The starting design was a nanobody directed at a Crp/Fnr family transcriptional regulator from Anaerolineae, possibly a single domain of that protein.

Target sequence: MSTLAKRIRQMNEQISDVFFLDLPGRLARKLLRLAEDHGEQMSDGIFIPLQLTQTDLAEMTGATRVSVNKALRRFRSAGWVSVQGRRFTINDPEALEDLISFSGG

Starting nanobody: QVQLVESGGGLVQPGGRLRLSCAASGFRVFLASFQWYRQSPGTERELVAAISIKGDKTDYGDSVKGRFTISRDNAKTTVYLEMNSLKPEDTATYYCSATRLGREYWGRGTQVTVSS

Co-folded model of the target and the binder:
């Protein structure tokens, strides 16, 4: 994929996130993207070996640290993600995918 | 770039069986759910089977339940549709699709014809 084509794809994803997703959806999409780019398949989920702060995630999603923290608490309490040493594991990728799918589907 | 390539279609007699394959490339398959759809000329494309990202949940169209089985092999980056007890009404172009990051991707399809 050419550098220009990659940049256009990245811009299209960012516009789609801002225009069509609430914050939990934007956070879910970002975690799934990080899992695609960096993830390692494990028996209980997809491990993302990057250390990520709530500030990093807030910047990536265009949201406040407070709202990101609230969304992460929801994901963790539901068993959808787990966190150890600021590294995330996606334990239920289908649940995150559902947050970024069209709501009627 | 995402690519889905179906194979395994062909001509088969009623009551026969076929196994369709969908070879996936250009993305990490363990982050996608997969579906098989089919379409006959002049009809809407209909869902045949679906398999979840983790592979632990499957769903089927009513007309194929008990006869068709979807499965996935992430190590081979391939999704399968095992079709048994085939009927003339199963004649269609079968399409593999993948859902990832909120987007759907489609193969070009493979023809299945059930006729005596």
């Amino acid at each position: 994929m050419s550098t220009l084509a990659k940049r256009i794809r990245q811009m299209n994803e960012q516009i789609s996130d801002v225009f069509f997703l609430d914050l939990p959806g934007r956070l879910a999409r970002k975690l799934l993207r990080l899992a695609e780019d960096h993830g390692e398949q494990m028996s209980d989920g997809i491990f993302i070996p990057l250390q990520l702060t709530q500030t990093d995630l807030a910047e990536m999603t265009g949201a406040t640290r407070v709202s990101v923290n609230k969304a992460l608490r929801r994901f963790r309490s539901a068993g959808w993600v787990s966190v150890q040493g600021r590294r995330f594991t996606i334990n239920d990728p289908e649940a995150l995918e559902d947050l970024i799918s069209f709501s009627g589907g | 770039q995402v690519q889905l390539v179906e194979s395994g279609g062909g001509l088969v007699q009623p009551g026969g069986r076929l196994r369709l394959s969908c070879a996936a490339s250009g993305f990490r398959v363990f982050l996608a759910s997969f579906q098989w759809y089919r379409q006959s000329p002049g009809t809407e494309r209909e869902l045949v089977a679906a398999i979840s990202i983790k592979g632990d949940k499957t769903d089927y169209g009513d007309s194929v339940k008990g006869r068709f089985t979807i499965s996935r092999d992430n190590a081979k980056t391939t999704v399968y549709l095992e079709m048994n007890s085939l009927k003339p009404e199963d004649t269609a172009t079968y399409y593999c699709s993948a859902t990832r990051l909120g987007r759907e991707y489609w193969g070009r399809g493979t023809q299945v014809t059930v006729s005596s």

Residues are numbered sequentially along each chain, without an antibody numbering scheme. All structures and binding effects described here were computed, and none was measured.

The nanobody engaged the target with all three loops. In CDR1, R28, F30 and L31 lay against the target's helical A35 and E36, loop residue G39, and strand residues Q41 and I46. In CDR2, I53 and K54 met the target helix bearing P93, E94 and E97. In CDR3, R100 formed a salt bridge with target E36, L101 rested on target L32 and R33, and the backbones of L101 and G102 hydrogen-bonded to target E97. This was the first working design.

## Variant 1: L31I

L31I in CDR1 sharply reduced predicted binding. The leucine had fitted against target A35, E36 and I46, but with isoleucine no reliable pose emerged. Isoleucine is equally hydrophobic and branches nearer the backbone, which suggests that this patch selects for shape.

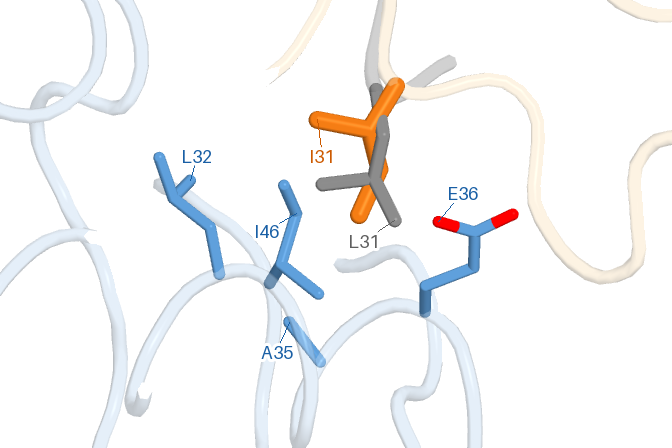
L31I laid onto the earlier pose near target A35, E36 and I46, with the old side chain gray, the new one orange and target residues blue. Only one of the repeated predictions is pictured each time, with dashes for its possible hydrogen bonds; only those that persist from model to model count as bonds in the text.

## Variant 2: R28K/R100K

R28K/R100K improved predicted binding and became the working design. In CDR1, K28 preserved arginine's hydrogen bonds to the backbone of target E36 and G39. In CDR3, K100 kept the salt bridge to E36 without arginine's close approach to target R33. Binder R103 no longer lay near target R29, and F30 gained contact with target E40, although L101 lost a backbone hydrogen bond to R29. Less repulsion between positive charges may explain the gain, but neither mutation was tested alone.

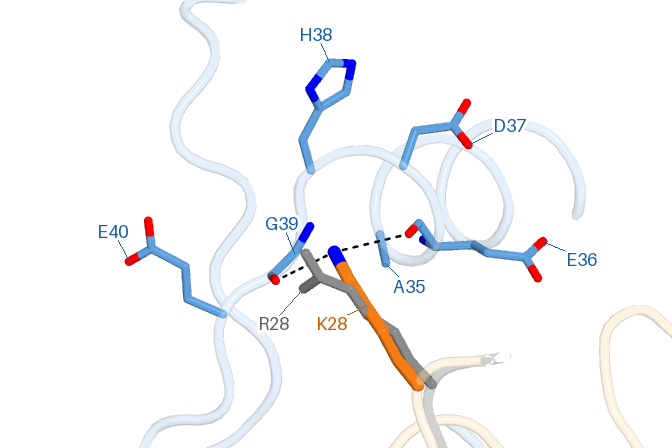
R28K beside the target stretch from A35 to E40.

## Variant 3: K54H

With K54H in CDR2, computed binding went down steeply. Lysine had lain against target P93, whereas the histidine variant could not be placed with confidence. A short, mostly neutral ring may be a poor substitute for a flexible, charged chain at this edge.

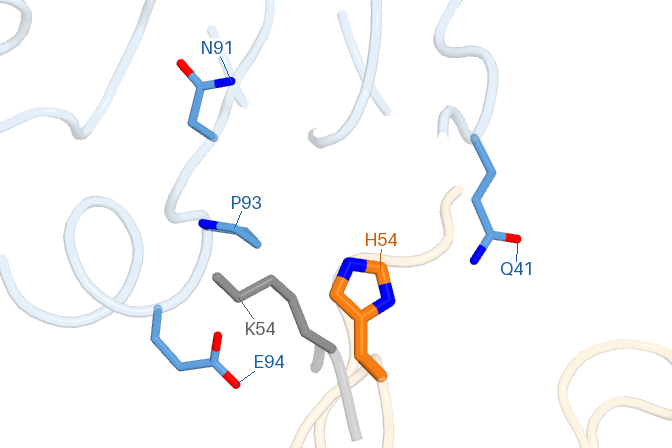
K54H laid onto the earlier pose near target N91, P93 and E94.

## Variant 4: S52T/G102F

S52T/G102F was predicted to be highly damaging and yielded no dependable pose. S52 in CDR2 had only grazed target E94, while G102 in CDR3 had bonded to target E97 through its backbone. A phenyl ring could crowd that close approach, though threonine may also have contributed.

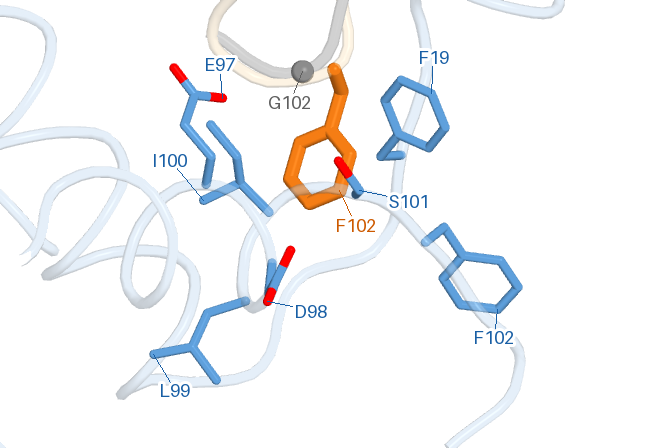
G102F laid onto the earlier pose near target E97, I100 and S101.

## Variant 5: K100S/G102I

The CDR3 pair K100S/G102I scored far below the working design, with its placement uncertain. Serine cannot reproduce lysine's salt bridge to target E36, and isoleucine restricts the backbone where glycine had bonded to target E97. Either could account for the loss.

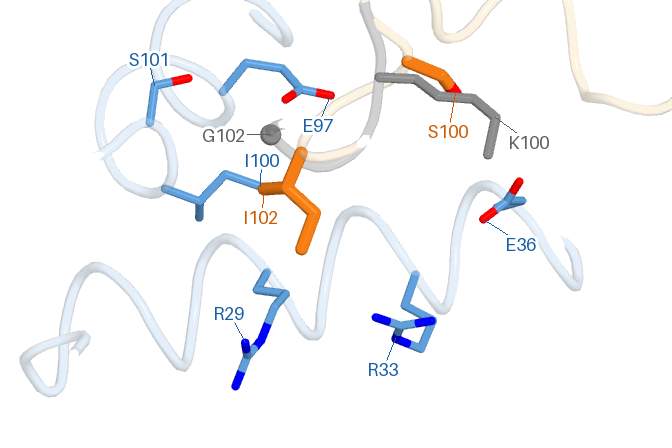
K100S/G102I laid onto the earlier pose near target R33, E36 and E97.

## Variant 6: I53S/G102R

I53S/G102R was predicted to weaken binding greatly, and no convincing pose was found. Serine removed most of the hydrocarbon that I53 had laid on target P93 and E94. Arginine might seem a natural partner for target E97, but the existing bond there came from the glycine backbone and needed no side chain.

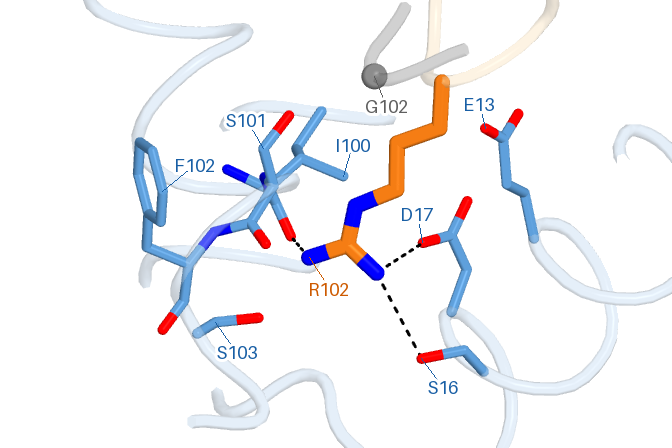
G102R with target E13, S16, D17 and I100 to S103.

## Variant 7: L31T

Predicted binding fell markedly with L31T, which left the pose unresolved. Threonine is smaller and more polar than the leucine that had covered target A35, E36 and I46. Like isoleucine it branches at the β-carbon, so both results point to a need for leucine's shape.

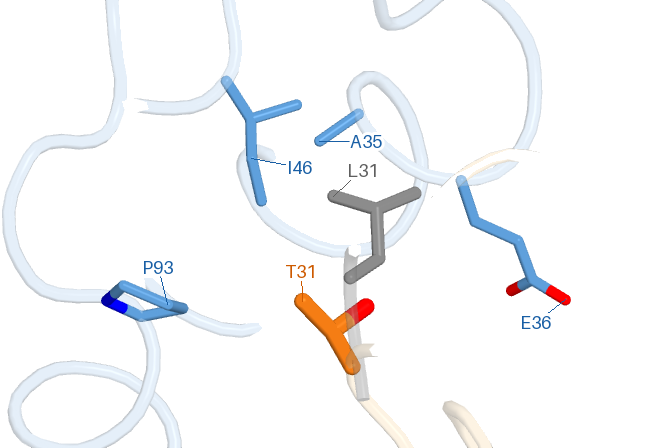
L31T with target A35, E36, I46 and P93.

## Variant 8: F30L/L101F

F30L/L101F scored well below the working design and had no trustworthy pose. F30 had spread across target G39, E40, Q41 and I46, and L101 had rested on target L32 and R33. Exchanging the two residue types preserved overall composition but presumably spoiled the fit at one or both sites.

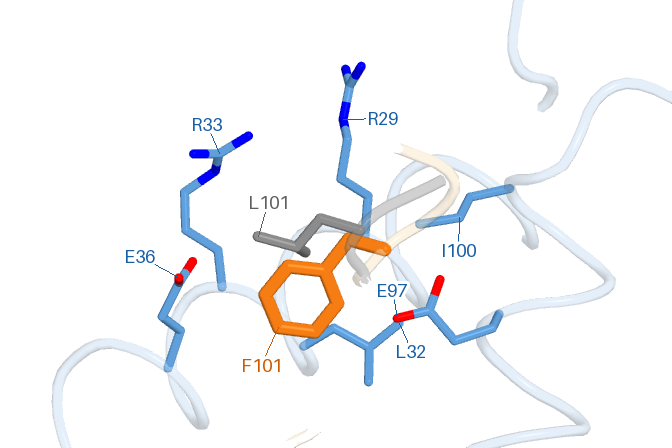
L101F laid onto the earlier pose near target L32, R33 and E36.

## Variant 9: L101F

L101F alone also reduced predicted binding severely. The ring retained leucine's contacts with target L32 and R33 and added E36, while the backbone bond to target E97 survived. Elsewhere, binder I53 gained E97, but L31 lost target I46. The bulkier residue may have won contact locally at the expense of CDR1's seating.

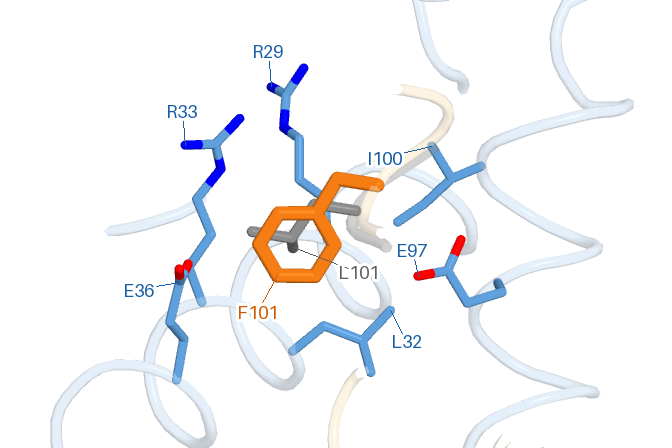
L101F among target R29, L32, R33, E36 and E97.

## Variant 10: I53N/L101I

Computed binding dropped substantially with I53N/L101I, and the complex could not be modelled reliably. Asparagine put a polar amide where isoleucine had covered target P93 and E94, while L101I moved the branch point of the side chain facing target L32 and R33. Their effects could not be separated.

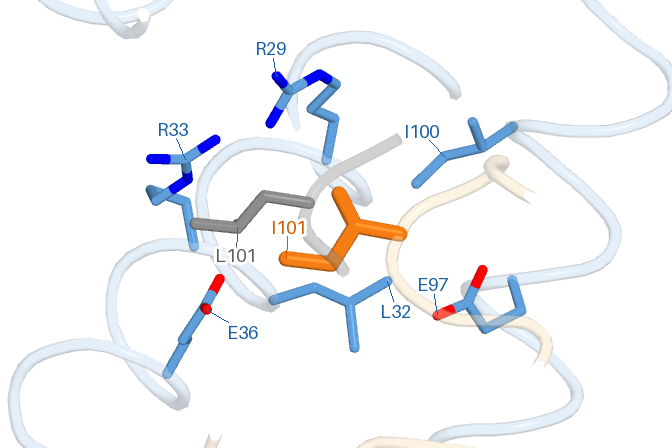
L101I with target L32, R33, E36 and E97.

## Variant 11: F27H/I53T

F27H/I53T was predicted to be very damaging, again without a settled pose. F27 in CDR1 had made only glancing contact with target E36, though it may have supported its own loop. Threonine kept the branching of I53 but offered target P93 less nonpolar surface.

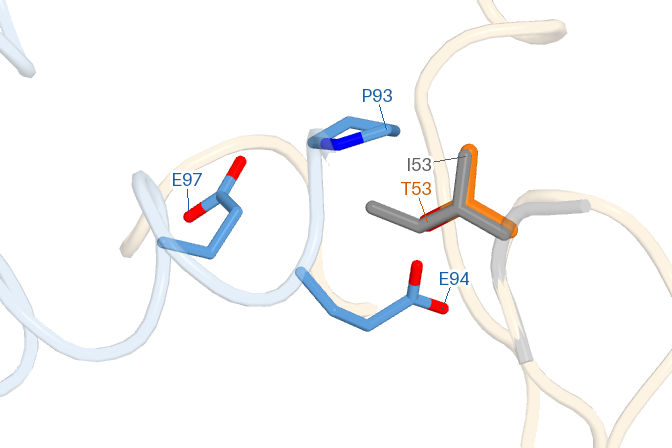
I53T laid onto the earlier pose near target P93, E94 and E97.

## Variant 12: E104T

E104T in CDR3 was predicted to strengthen binding and joined R28K/R100K in the working design. Neither glutamate nor threonine touched the target consistently, so the contacts do not explain the gain. Removing a negative charge might help near an acidic site, or might alter the loop's preferred shape.

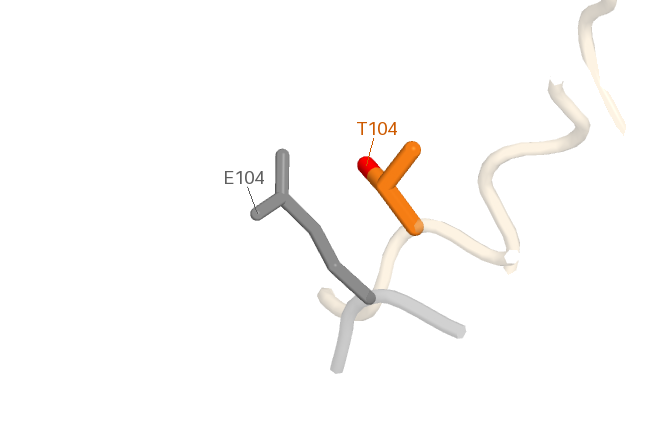
E104T, with no target residue close enough to be drawn.

## Variant 13: K100Y

K100Y scored far below the new working design. Tyrosine lay against target E36 and hydrogen-bonded to it, but the salt bridge was gone and the pose shifted. Binder I53 and T99 gained contact with target E97, while K28 lost its bonds to the target backbone and F30 lost target E40. The charge pair probably helped to hold CDR1 in register.

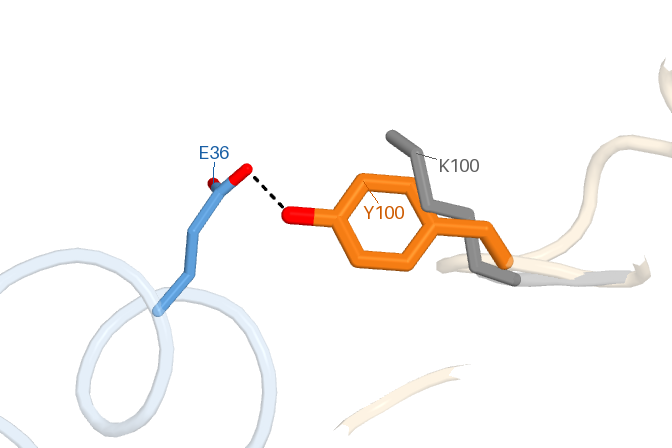
K100Y beside target E36, with the old binder laid onto the new pose.

## Variant 14: I53H/K100R

Predicted binding was much reduced by I53H/K100R. The restored arginine still paired with target E36. Histidine still touched target P93 and E94, but the backbone hydrogen bond to E94 disappeared. Binder K54 also lost P93, and F30 lost target E40. CDR2 may have been unseated, although the return to arginine could share responsibility.

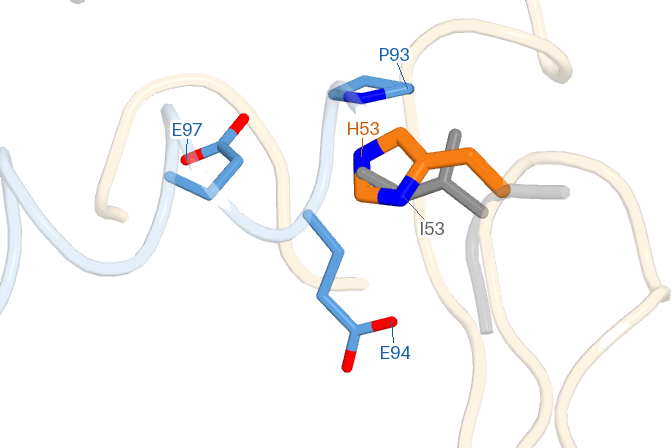
I53H with target P93, E94 and E97.

## Variant 15: K28S

K28S sent computed binding far down. Lysine had hydrogen-bonded to the backbone of target E36 and G39, whereas serine merely brushed E36. The pose moved, with binder K100 settling against E36 and F30 leaving target E40. Serine is evidently too short to reach the backbone groups that both arginine and lysine engaged.

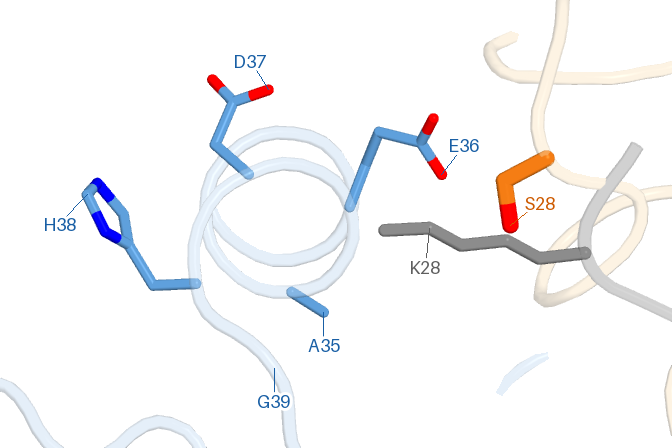
K28S beside the target stretch from A35 to G39.

## Variant 16: S52E/L101G

S52E/L101G was predicted to weaken binding considerably and gave no credible pose. Glycine removed the side chain that had covered target L32 and R33. Glutamate brought a negative charge to a position bordering target E94, so lost packing and repulsion were both plausible causes.

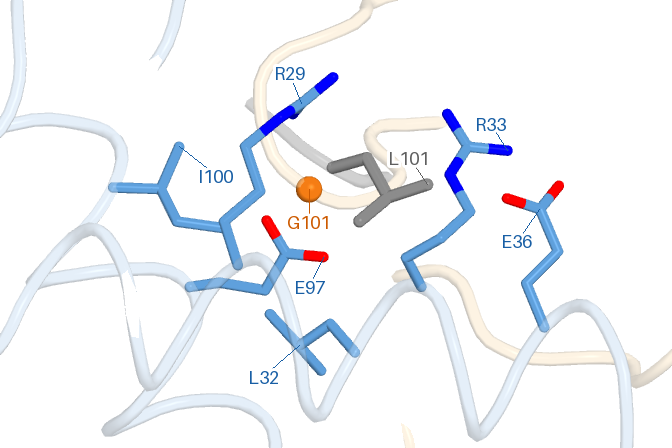
L101G laid onto the earlier pose near target R29, L32, R33 and E97.

## Variant 17: K54V

With K54V, predicted binding was greatly reduced. In the working design, lysine now hydrogen-bonded to the backbone of target N91 as well as touching P93. Valine kept only the P93 contact, and binder K28 lost its bond to target G39. Together with K54H, this suggests a need for lysine's reach and terminal amine.

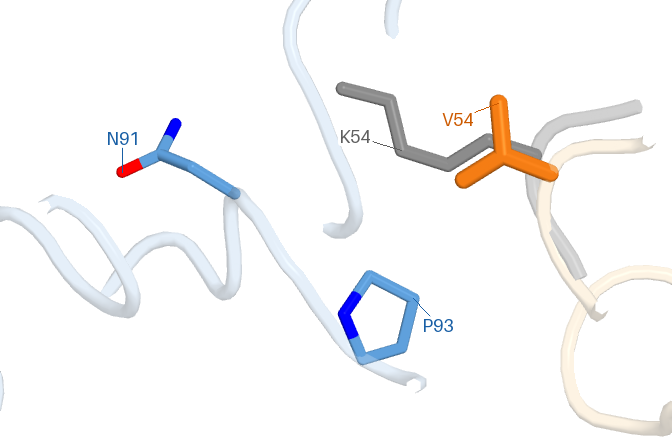
K54V with target N91 and P93.

## Variant 18: S33Y/I53L

S33Y/I53L scored far below the working design. In CDR1, S33 had scarcely reached target E94, whereas tyrosine contacted it along with target L4, I8 and M11. Leucine preserved the contacts of I53. The pose shifted, bringing binder Q35, L47 and S52 against the target's N-terminal region, while K28 lost its bond to target E36 and K54 left target P93. The new hydrophobic contacts apparently did not repay the disruption.

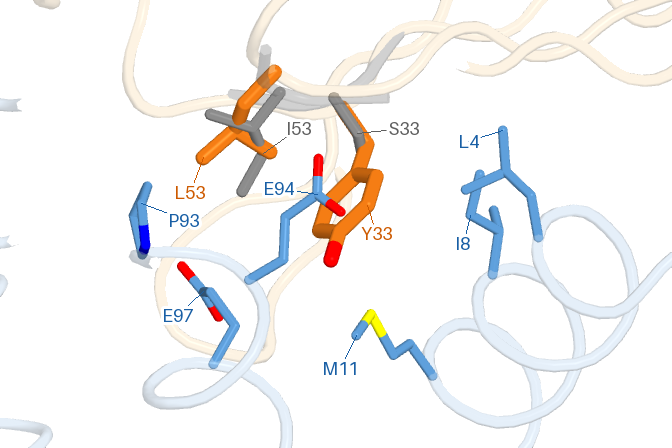
S33Y/I53L near target L4, I8, M11, P93 and E94, with the old binder laid onto the new pose.

## Variant 19: G102R

G102R alone was predicted to be strongly damaging. Arginine lay against target I100 and hydrogen-bonded to its backbone, but glycine's bond to target E97 was lost. Binder L101 lost target R33, and K28 touched target G39 without bonding to it. As the paired mutations had hinted, a side chain here seems to disturb the close fit of CDR3.

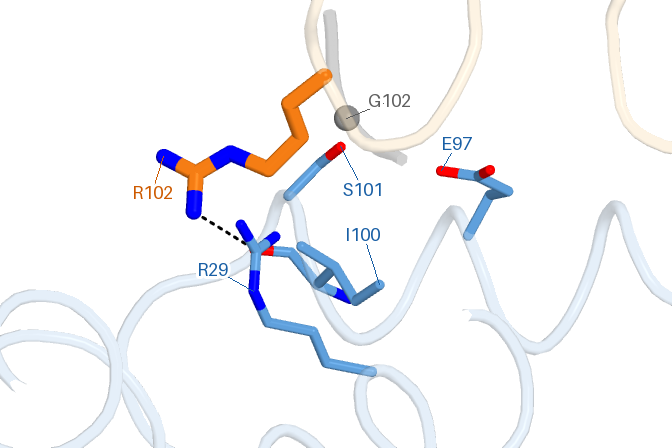
G102R with target R29, E97, I100 and S101.

## What the target favors

The best design overall was variant 12, carrying R28K/R100K/E104T. Its predicted binding was much improved over the start, and its interface was modelled with moderate confidence.

Final nanobody: QVQLVESGGGLVQPGGRLRLSCAASGFKVFLASFQWYRQSPGTERELVAAISIKGDKTDYGDSVKGRFTISRDNAKTTVYLEMNSLKPEDTATYYCSATKLGRTYWGRGTQVTVSS

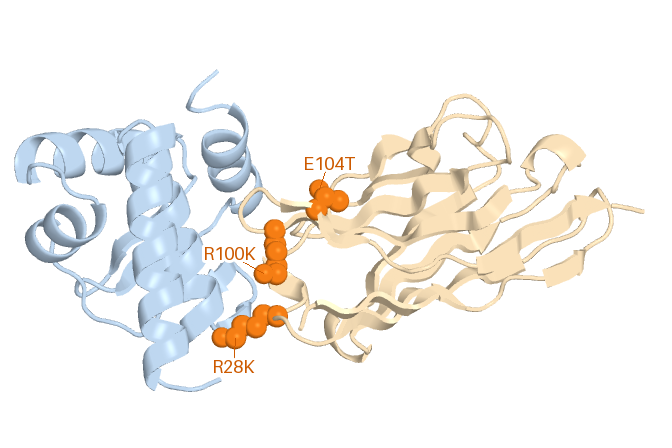
The final complex, with the target pale blue, the binder pale orange and the side chains of R28K/R100K/E104T as orange spheres.

The predictions favored long, positively charged side chains at three binder positions: K28 for the backbone of target E36 and G39, K54 for the backbone of target N91, and K100 for a salt bridge with E36. Lysines at 28 and 100 were preferred to arginines as a pair. Threonine was favored over glutamate at 104, despite making no steady contact.

The nonpolar contacts appeared to depend on shape. Binder L31 suited target A35 and I46, and L101 suited target L32 and R33. F30 covered target G39 to Q41 and I46, and I53 covered target P93 and E94, although these two were only ever changed alongside other mutations. Glycine at 102 let the CDR3 backbone bond to target E97.

The predictions argued against β-branching at 31, an aromatic ring at 101, bulk at 102, and short or neutral replacements for the interface lysines. New contacts were generally a poor trade when they displaced the existing hydrogen bonds and packing.